# Mutating a minibinder against a pyridoxamine 5'-phosphate oxidase domain protein

Our target is a pyridoxamine 5'-phosphate oxidase N-terminal domain-containing protein from Actinomycetota.

Target sequence: MSLDPQDPADIAAFVRQEGRAIVATVTPDGVPEAALVGITALDDGTLIFNVVPWARKLVNLKGNGRIAVVAGTVGPVSVQFEGPAVVTEGESAERYAAEFERLVPGSKSRYEGYEVVVVRPDWLRVYDVSHKPPLVVEARW

Starting binder: SREEEIERRFEELKKMAREVGDEELLAFLQQMQAQFREDPPALADSVAKALRRILRMLRKKLNQ

Backbone model:
Amino acid sequence: MSLDPQDPADIAAFVRQEGRAIVATVTPDGVPEAALVGITALDDGTLIFNVVPWARKLVNLKGNGRIAVVAGTVGPVSVQFEGPAVVTEGESAERYAAEFERLVPGSKSRYEGYEVVVVRPDWLRVYDVSHKPPLVVEARW
Amino acid sequence: SREEEIERRFEELKKMAREVGDEELLAFLQQMQAQFREDPPALADSVAKALRRILRMLRKKLNQ
């Protein structure tokens, strides 16, 4: 199975299948910080994850809205994403929380206590070592 | 102060969580409060937001 980075729905399905990703944010002083999060994706390529209200990622995103995401930590395929992240508010937060619950059945999301973060990737790279030589393909969205 | 207001909200919500018997929510509030106290200025916005949402939920459960 080959991922097509020009097809956001194909990439989104992969992210949903993985269910977890590593996200990287930057402190106000420029220090990188990474954490494992539960994640899903909409067919337009939008990524959604939630975090506790005391997460360092929230402080970091307030100072620098760019985020990096890596999905695919077990198999031969990984996808790197970069793009803006938005900590959602109000009606938008309610809508994306509902999408997360729908796409992650059995989620014990604590929506009322959690923050919902949306990422709109503008760059990604697919790395697939099941090919010889490895397949490396980039895209901009 | 805003920090004092947030602390009062924590005590109110923990009391409400006990009243509805939601032990998981009580533990979540206790952890959030401990984390908030480590760096109140940095966490004030996100914590205040979370507490408002939790208050809304608990008021519905208690019909208040």
């Amino acid at each position: 199975m080959s991922l097509d980075p020009q097809d956001p729905a194909d990439i989104a399905a992969f992210v949903r299948q993985e269910g977890r990703a590593i996200v990287a944010t930057v402190t106000p002083d420029g220090v990188p910080e990474a954490a494992l999060v539960g994640i899903t994706a909409l067919d337009d390529g939008t990524l959604i994850f939630n975090v506790v209200p005391w997460a360092r990622k929230l402080v970091n995103l307030k100072g620098n809205g760019r985020i990096a995401v890596v999905a695919g930590t077990v198999g031969p395929v990984s996808v790197q994403f970069e793009g803006p992240a938005v900590v959602t508010e109000g009606e938008s937060a309610e809508r994306y929380a509902a999408e997360f619950e729908r796409l992650v059945p059995g989620s014990k999301s604590r929506y009322e206590g959690y923050e919902v973060v949306v990422v709109r990737p503008d760059w990604l790279r697919v790395y697939d070592v099941s090919h010889k030589p490895p397949l490396v393909v980039e895209a901009r969205w | 102060s805003r920090e004092e207001e947030i602390e009062r909200r924590f005590e109110e919500l923990k009391k409400m969580a006990r009243e509805v018997g939601d032990e998981e929510l009580l533990a979540f509030l206790q952890q959030m409060q401990a984390q908030f106290r480590e760096d109140p200025p940095a966490l004030a916005d996100s914590v205040a937001k979370a507490l408002r949402r939790i208050l809304r939920m608990l008021r519905k459960k208690l019909n208040q």

Every structure and binding outcome here is a prediction, and nothing has been measured.

## Step 1: E24D+L25F+F28L+A50L

We begin with E24D+L25F+F28L+A50L in the binder, and the result is a large predicted loss. Originally, E24 forms a salt bridge with the target's R110, L25 grazes that arginine, and F28 and A50 both meet the target's P53 and G113. The variant cannot be placed reliably. Shrinking the ring while enlarging the alanine may spoil the fit, so we keep the starting design.

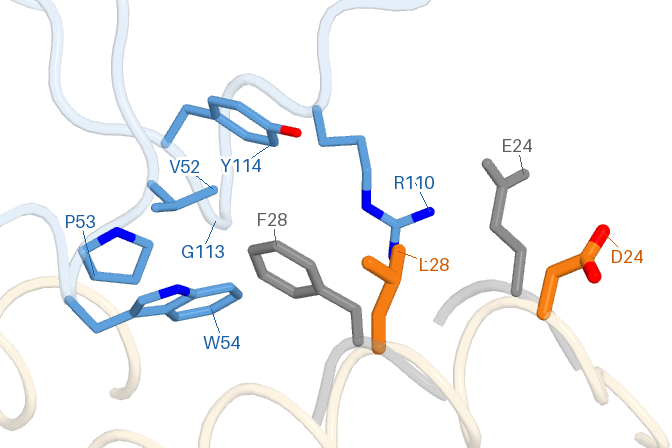
F28L and E24D, laid onto the earlier pose near the target's P53, W54 and R110, with old side chains gray, new ones orange and target residues blue. Throughout, dashed lines are the polar contacts of just the one model drawn; a bond that most other predictions lack is treated as absent in the text.

## Step 2: E38K+K49R

With E38K+K49R, the binder is predicted to bind much more tightly. Position 38 makes no lasting contact either way. On helix 3, R49 gives up lysine's hydrogen bond to the target's T88 backbone but keeps the salt bridges to its E89 and E115, while the binder's S46 now touches E115. Arginine's broad charged group plausibly suits this acidic pair, though E38K may contribute. This becomes the running best.

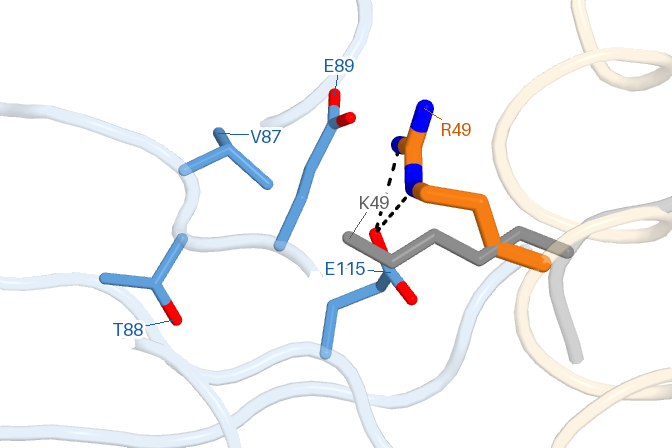
K49R beside the target's T88, E89 and E115.

## Step 3: E24D+L25A+R49K+I54F

E24D+L25A+R49K+I54F is computed to be unfavorable. D24 and A25 gain backbone hydrogen bonds to the target's Y111, which F54 also reaches. However, the binder's S46 and A50 lose touch with the target's E115 and G113, respectively. The new contacts may come at the cost of seating helix 3 less well.

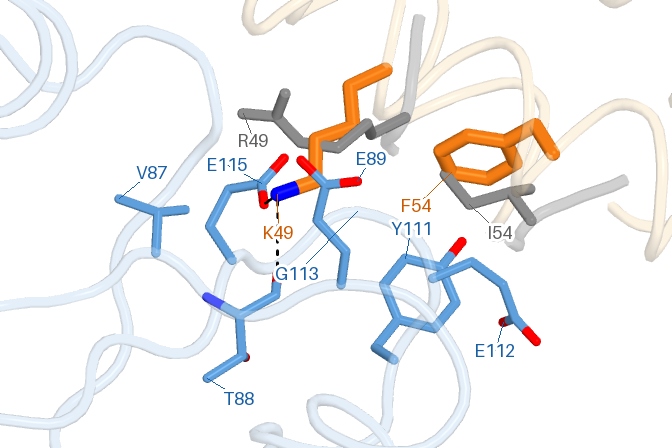
R49K and I54F near the target's E89, Y111, G113 and E115.

## Step 4: V47F+A50N

For V47F+A50N, we get a large predicted loss. Both sites face the target's P53: V47 brushes it, and A50 lies against it and neighboring G113. No dependable complex emerges, perhaps because larger side chains do not fit where helix 3 comes so close.

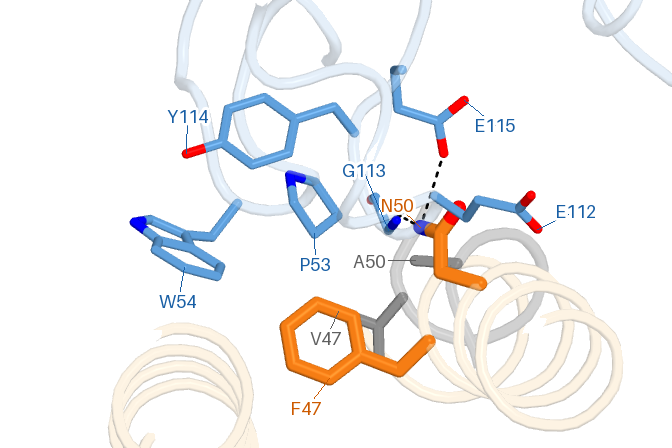
A50N and V47F near the target's P53, W54 and G113.

## Step 5: Q35W+R49K+R53S+M57H

Q35W+R49K+R53S+M57H is predicted to bind far worse, and its placement is uncertain. In the running best, the binder's R53 hydrogen-bonds to the backbone of the target's E112 and Y114 and pairs with its E115. Serine has neither that reach nor that charge. Contacts from Q35 to the target's W54 and from M57 to its E112 are also at stake, so the blame may be shared.

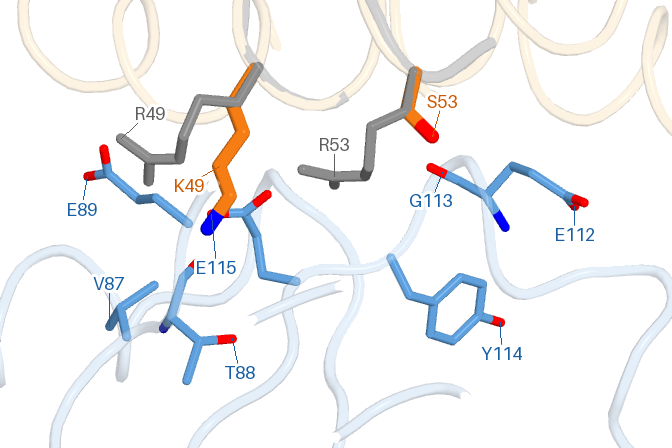
R53S and R49K, laid onto the earlier pose near the target's E89, E112, Y114 and E115.

## Step 6: F28S+I54H

Next comes F28S+I54H, computed to be strongly unfavorable. The binder's F28 normally covers the target's W54, G113 and Y114, while I54 rests on the target's E112 and G113. The model finds no convincing arrangement for the variant, as we might expect when hydrophobic side chains at a shared patch turn polar.

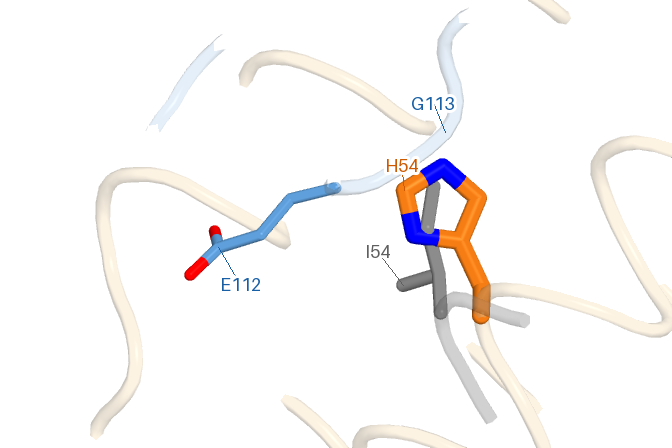
I54H beside the target's E112 and G113.

## Step 7: F28Y+M32Q+A50S+I54M

F28Y+M32Q+A50S+I54M is predicted to bind much more weakly. Y28 and S50 add hydrogen bonds to the backbone of the target's E112 and G113, respectively, while Q32 and M54 keep their predecessors' partners. But the binder's R53 loses its E112 hydrogen bond and E115 salt bridge, and M57 leaves E112. The new polar groups may not repay those losses or the cost of shedding water.

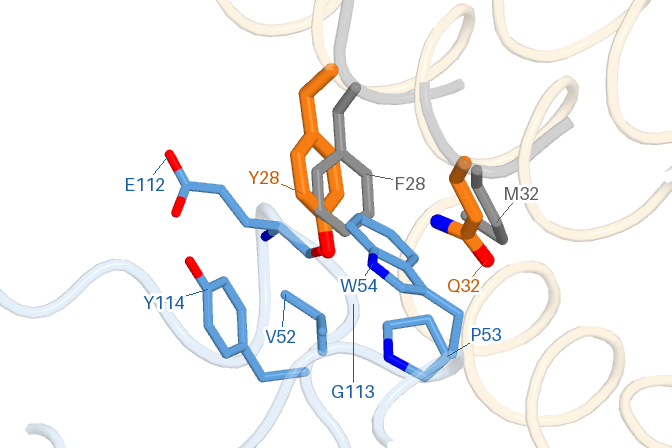
F28Y and M32Q near the target's P53, W54, E112 and Y114.

## Step 8: E23T+L55S

E23T+L55S leaves predicted binding essentially unchanged. Neither position, on helices 2 and 3, engages the target consistently before or after, which probably explains the indifference. We stay with the step 2 design.

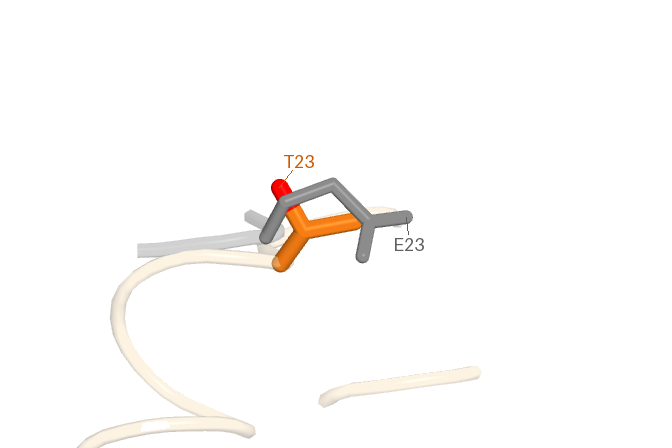
E23T, with no target residue close enough to draw.

## Step 9: E24Q+R49K

The pair E24Q+R49K brings a large predicted loss. Q24 drops a faint contact with the target's S109 and R110. K49 still pairs with the target's E89 and E115, but the binder's D45 loses its salt bridge to the target's K62, and S46 leaves E115. This supports arginine at 49, although neutralizing E24 could matter too.

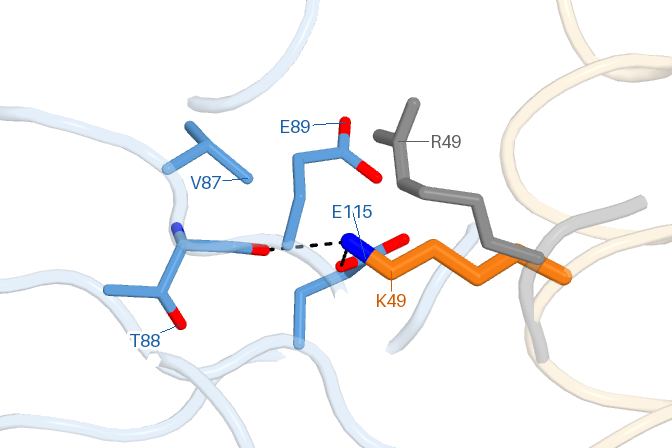
R49K beside the target's T88, E89 and E115.

## Step 10: A42L+R53H

With A42L+R53H, the design is predicted to bind far worse. L42 sits more fully against the target's V59 than alanine does. H53, however, only skims the target's E94 and G113, giving up arginine's backbone hydrogen bonds and E115 salt bridge. Histidine is shorter and mostly neutral, making it the likelier cause.

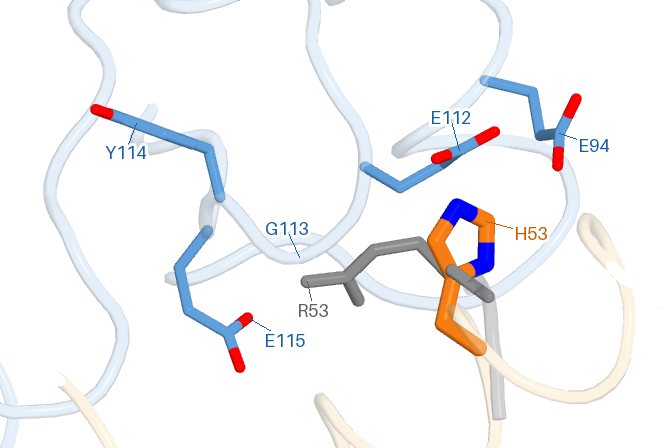
R53H near the target's E94, E112, Y114 and E115.

## Step 11: E24I+M32S

E24I+M32S is computed to be highly unfavorable. The binder adopts a different pose, with I24 against the target's V86, Y96, V118 and R120. S32 has no regular partner, whereas methionine lay across the target's P53 and W54. Removing that hydrophobic support while adding a greasy side chain elsewhere may encourage the shift.

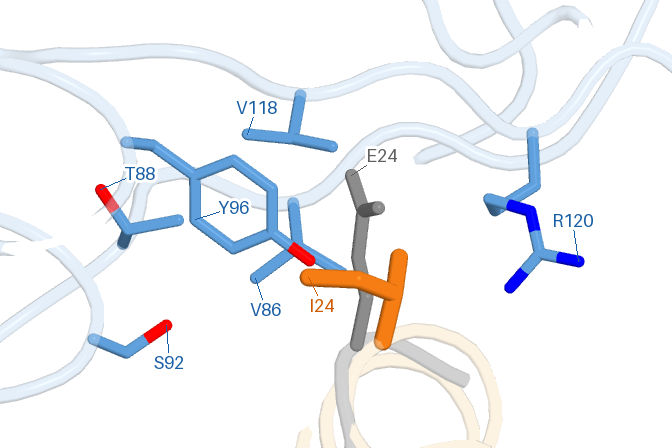
E24I near the target's V86, Y96, V118 and R120, with the old binder laid onto the new pose.

## Step 12: M32L+R49L+A50G+R53K

For M32L+R49L+A50G+R53K, the predicted loss is large, and no trustworthy pose remains. Leucine at 49 cannot form salt bridges with the target's E89 and E115, and lysine at 53 offers fewer hydrogen-bond donors than arginine. Positions 32 and 50 both border the target's P53, and glycine may also loosen helix 3. We cannot separate these effects.

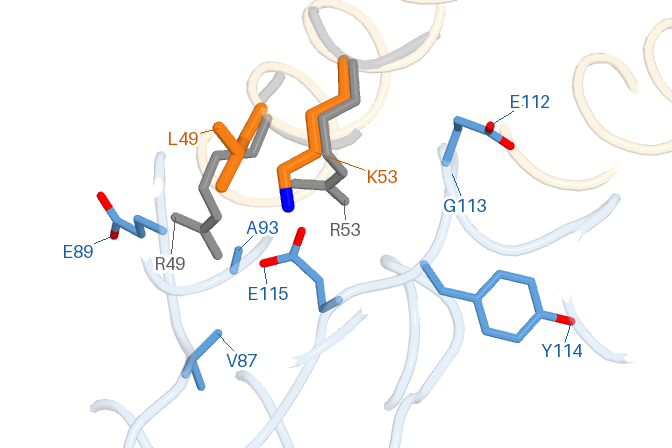
R53K and R49L, laid onto the earlier pose near the target's E89, E112 and E115.

## Step 13: Q31Y+Q35V+A42L+R53H

Q31Y+Q35V+A42L+R53H is predicted to bind far more weakly. It repeats step 10 and also replaces the glutamines that lie against the target's W54. These more hydrophobic neighbors for the tryptophan offer no rescue, and now even the binder's position is unclear.

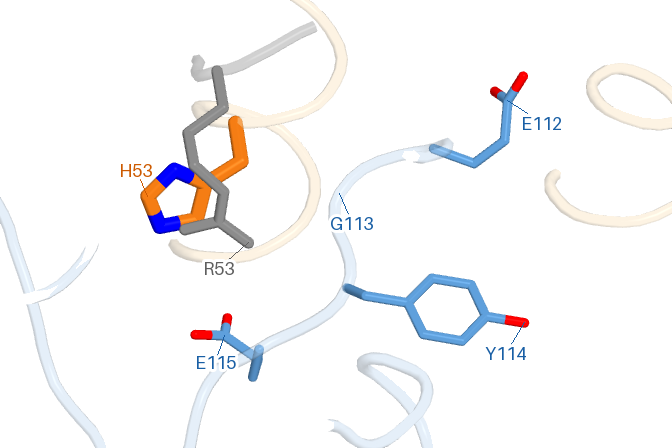
R53H beside the target's E112, G113, Y114 and E115.

## Step 14: E11D+L13A+L25T+Q35N

E11D+L13A+L25T+Q35N gives a predicted gain. Positions 11 and 13, on helix 1, stay clear of the target. On helix 2, T25 just reaches the target's R110, N35 keeps the contact with its W54, and the binder's F28 regains contact with its P53. Helix 2 may settle better, but these small shifts single out no mutation. All four carry forward into the new running best.

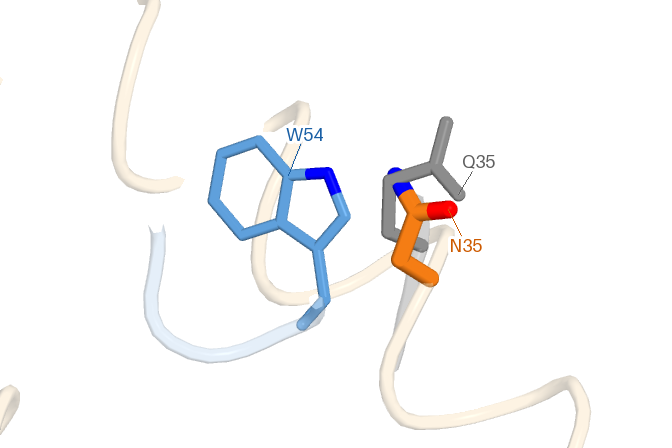
Q35N beside the target's W54.

## Step 15: D45Y+R56L

The D45Y+R56L variant is predicted to bind worse. On helix 3, D45 and R56 form salt bridges with the target's K62 and E94, respectively. Both disappear: Y45 hydrogen-bonds to the target's E89 instead, and L56 finds no partner. Matching charges seems worthwhile here.

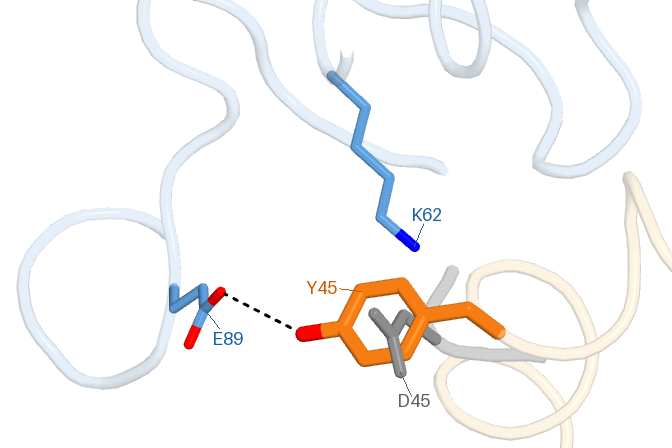
D45Y near the target's K62 and E89.

## Step 16: F28W+R49N+R53T+I54M

F28W+R49N+R53T+I54M is computed to be very unfavorable, with no well-defined complex. Short, neutral side chains replace both arginines facing the target's E115. Tryptophan may also overfill F28's place among the target's V52, P53, W54, G113 and Y114, and I54M alters the adjoining hydrophobic contact.

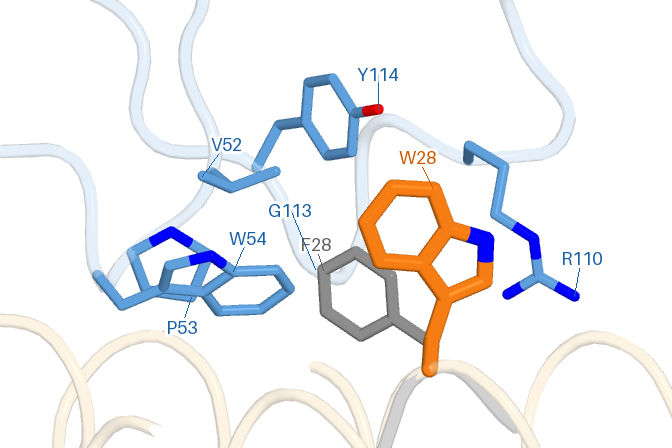
F28W, laid onto the earlier pose near the target's P53, W54, G113 and Y114.

## Step 17: A42P+S46N

With A42P+S46N, we see a predicted loss. P42 still meets the target's V59. N46 keeps serine's hydrogen bond to the target's P53 backbone but touches its L58 instead of E115, and the binder's A50 leaves the target's G113. Either the larger asparagine or the rigid proline could be nudging helix 3.

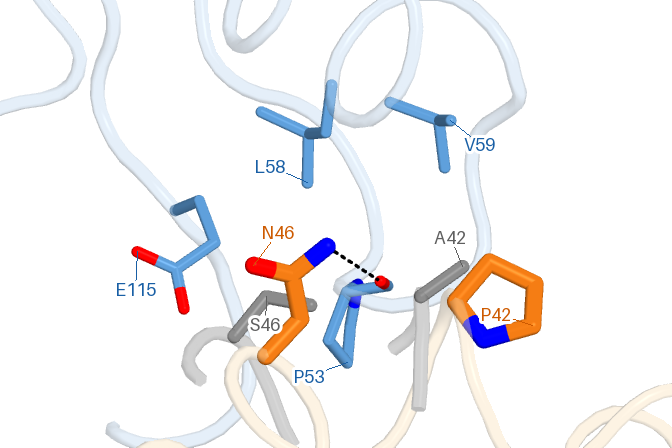
S46N and A42P near the target's P53, L58, V59 and E115.

## Step 18: N35G+R53L

N35G+R53L is predicted to bind much worse, and the model cannot settle on a placement. Glycine removes the side chain that touches the target's W54. Leucine cannot reproduce arginine's bonds to the target's E112, Y114 and E115, so both helices probably lose support.

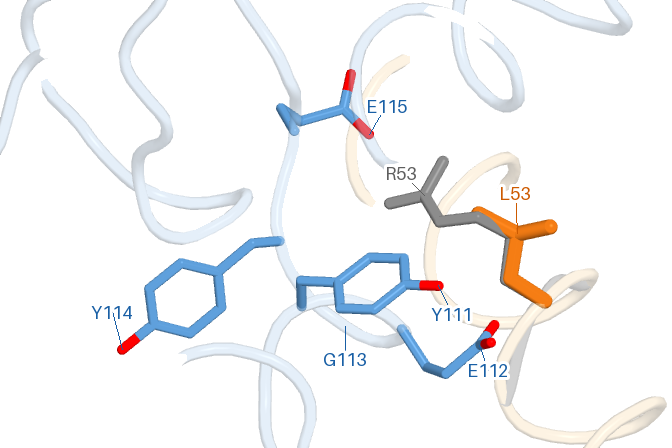
R53L, laid onto the earlier pose near the target's E112, Y114 and E115.

## Step 19: E5R+A34V+N35E+K60R

E5R+A34V+N35E+K60R makes no appreciable difference to predicted binding. Positions 5 and 34 remain off the interface, and E35 still rests against the target's W54. R60 adds a salt bridge to the target's E112 without evident benefit, perhaps because water competes at this edge. The running best stands.

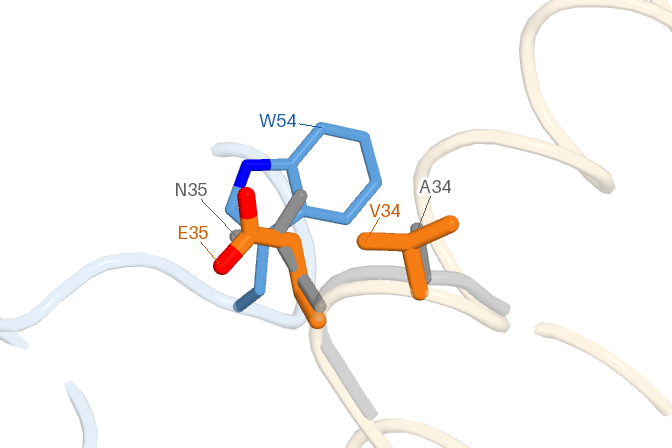
N35E and A34V near the target's W54.

## What this target wants

The best design overall comes from step 14. It carries E11D+L13A+L25T+Q35N+E38K+K49R and is predicted to bind much more tightly than the start, with a confidently modelled interface.

Final binder: SREEEIERRFDEAKKMAREVGDEETLAFLQQMQANFRKDPPALADSVARALRRILRMLRKKLNQ

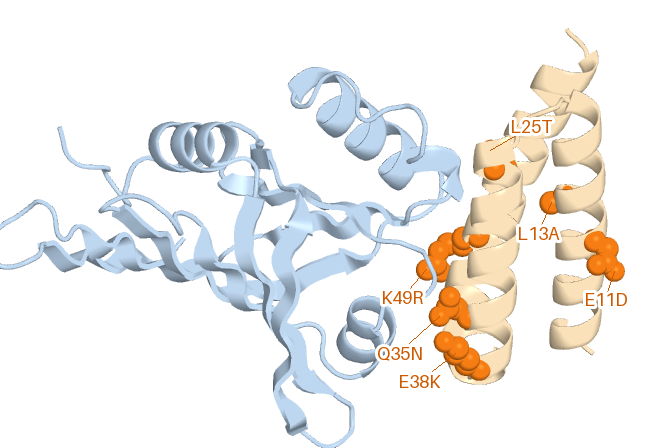
The final complex, with the target pale blue, the binder pale orange and side chains that differ from the start as orange spheres.

Because mutations always come in groups, preferences at single positions are inferences. The predictions favor a snug hydrophobic center: the binder's F28, M32, L43, A50 and I54 over the target's P53–W54 and E112–Y114 loops. Phenylalanine suits 28 and alanine suits 50, since every variant replacing either fares much worse. Beside the target's W54, position 35 accepts glutamine, asparagine or glutamate.

Along helix 3, the predictions favor arginine at 49 for the target's E89 and E115, and arginine at 53 for its E115 and nearby backbone. A small S46 hydrogen-bonds to the target's P53 backbone, while D45 and R56 complement its K62 and E94.

The computed results argue against crowding helix 3, making the center polar, or trading away either central arginine, even when new contacts appear elsewhere.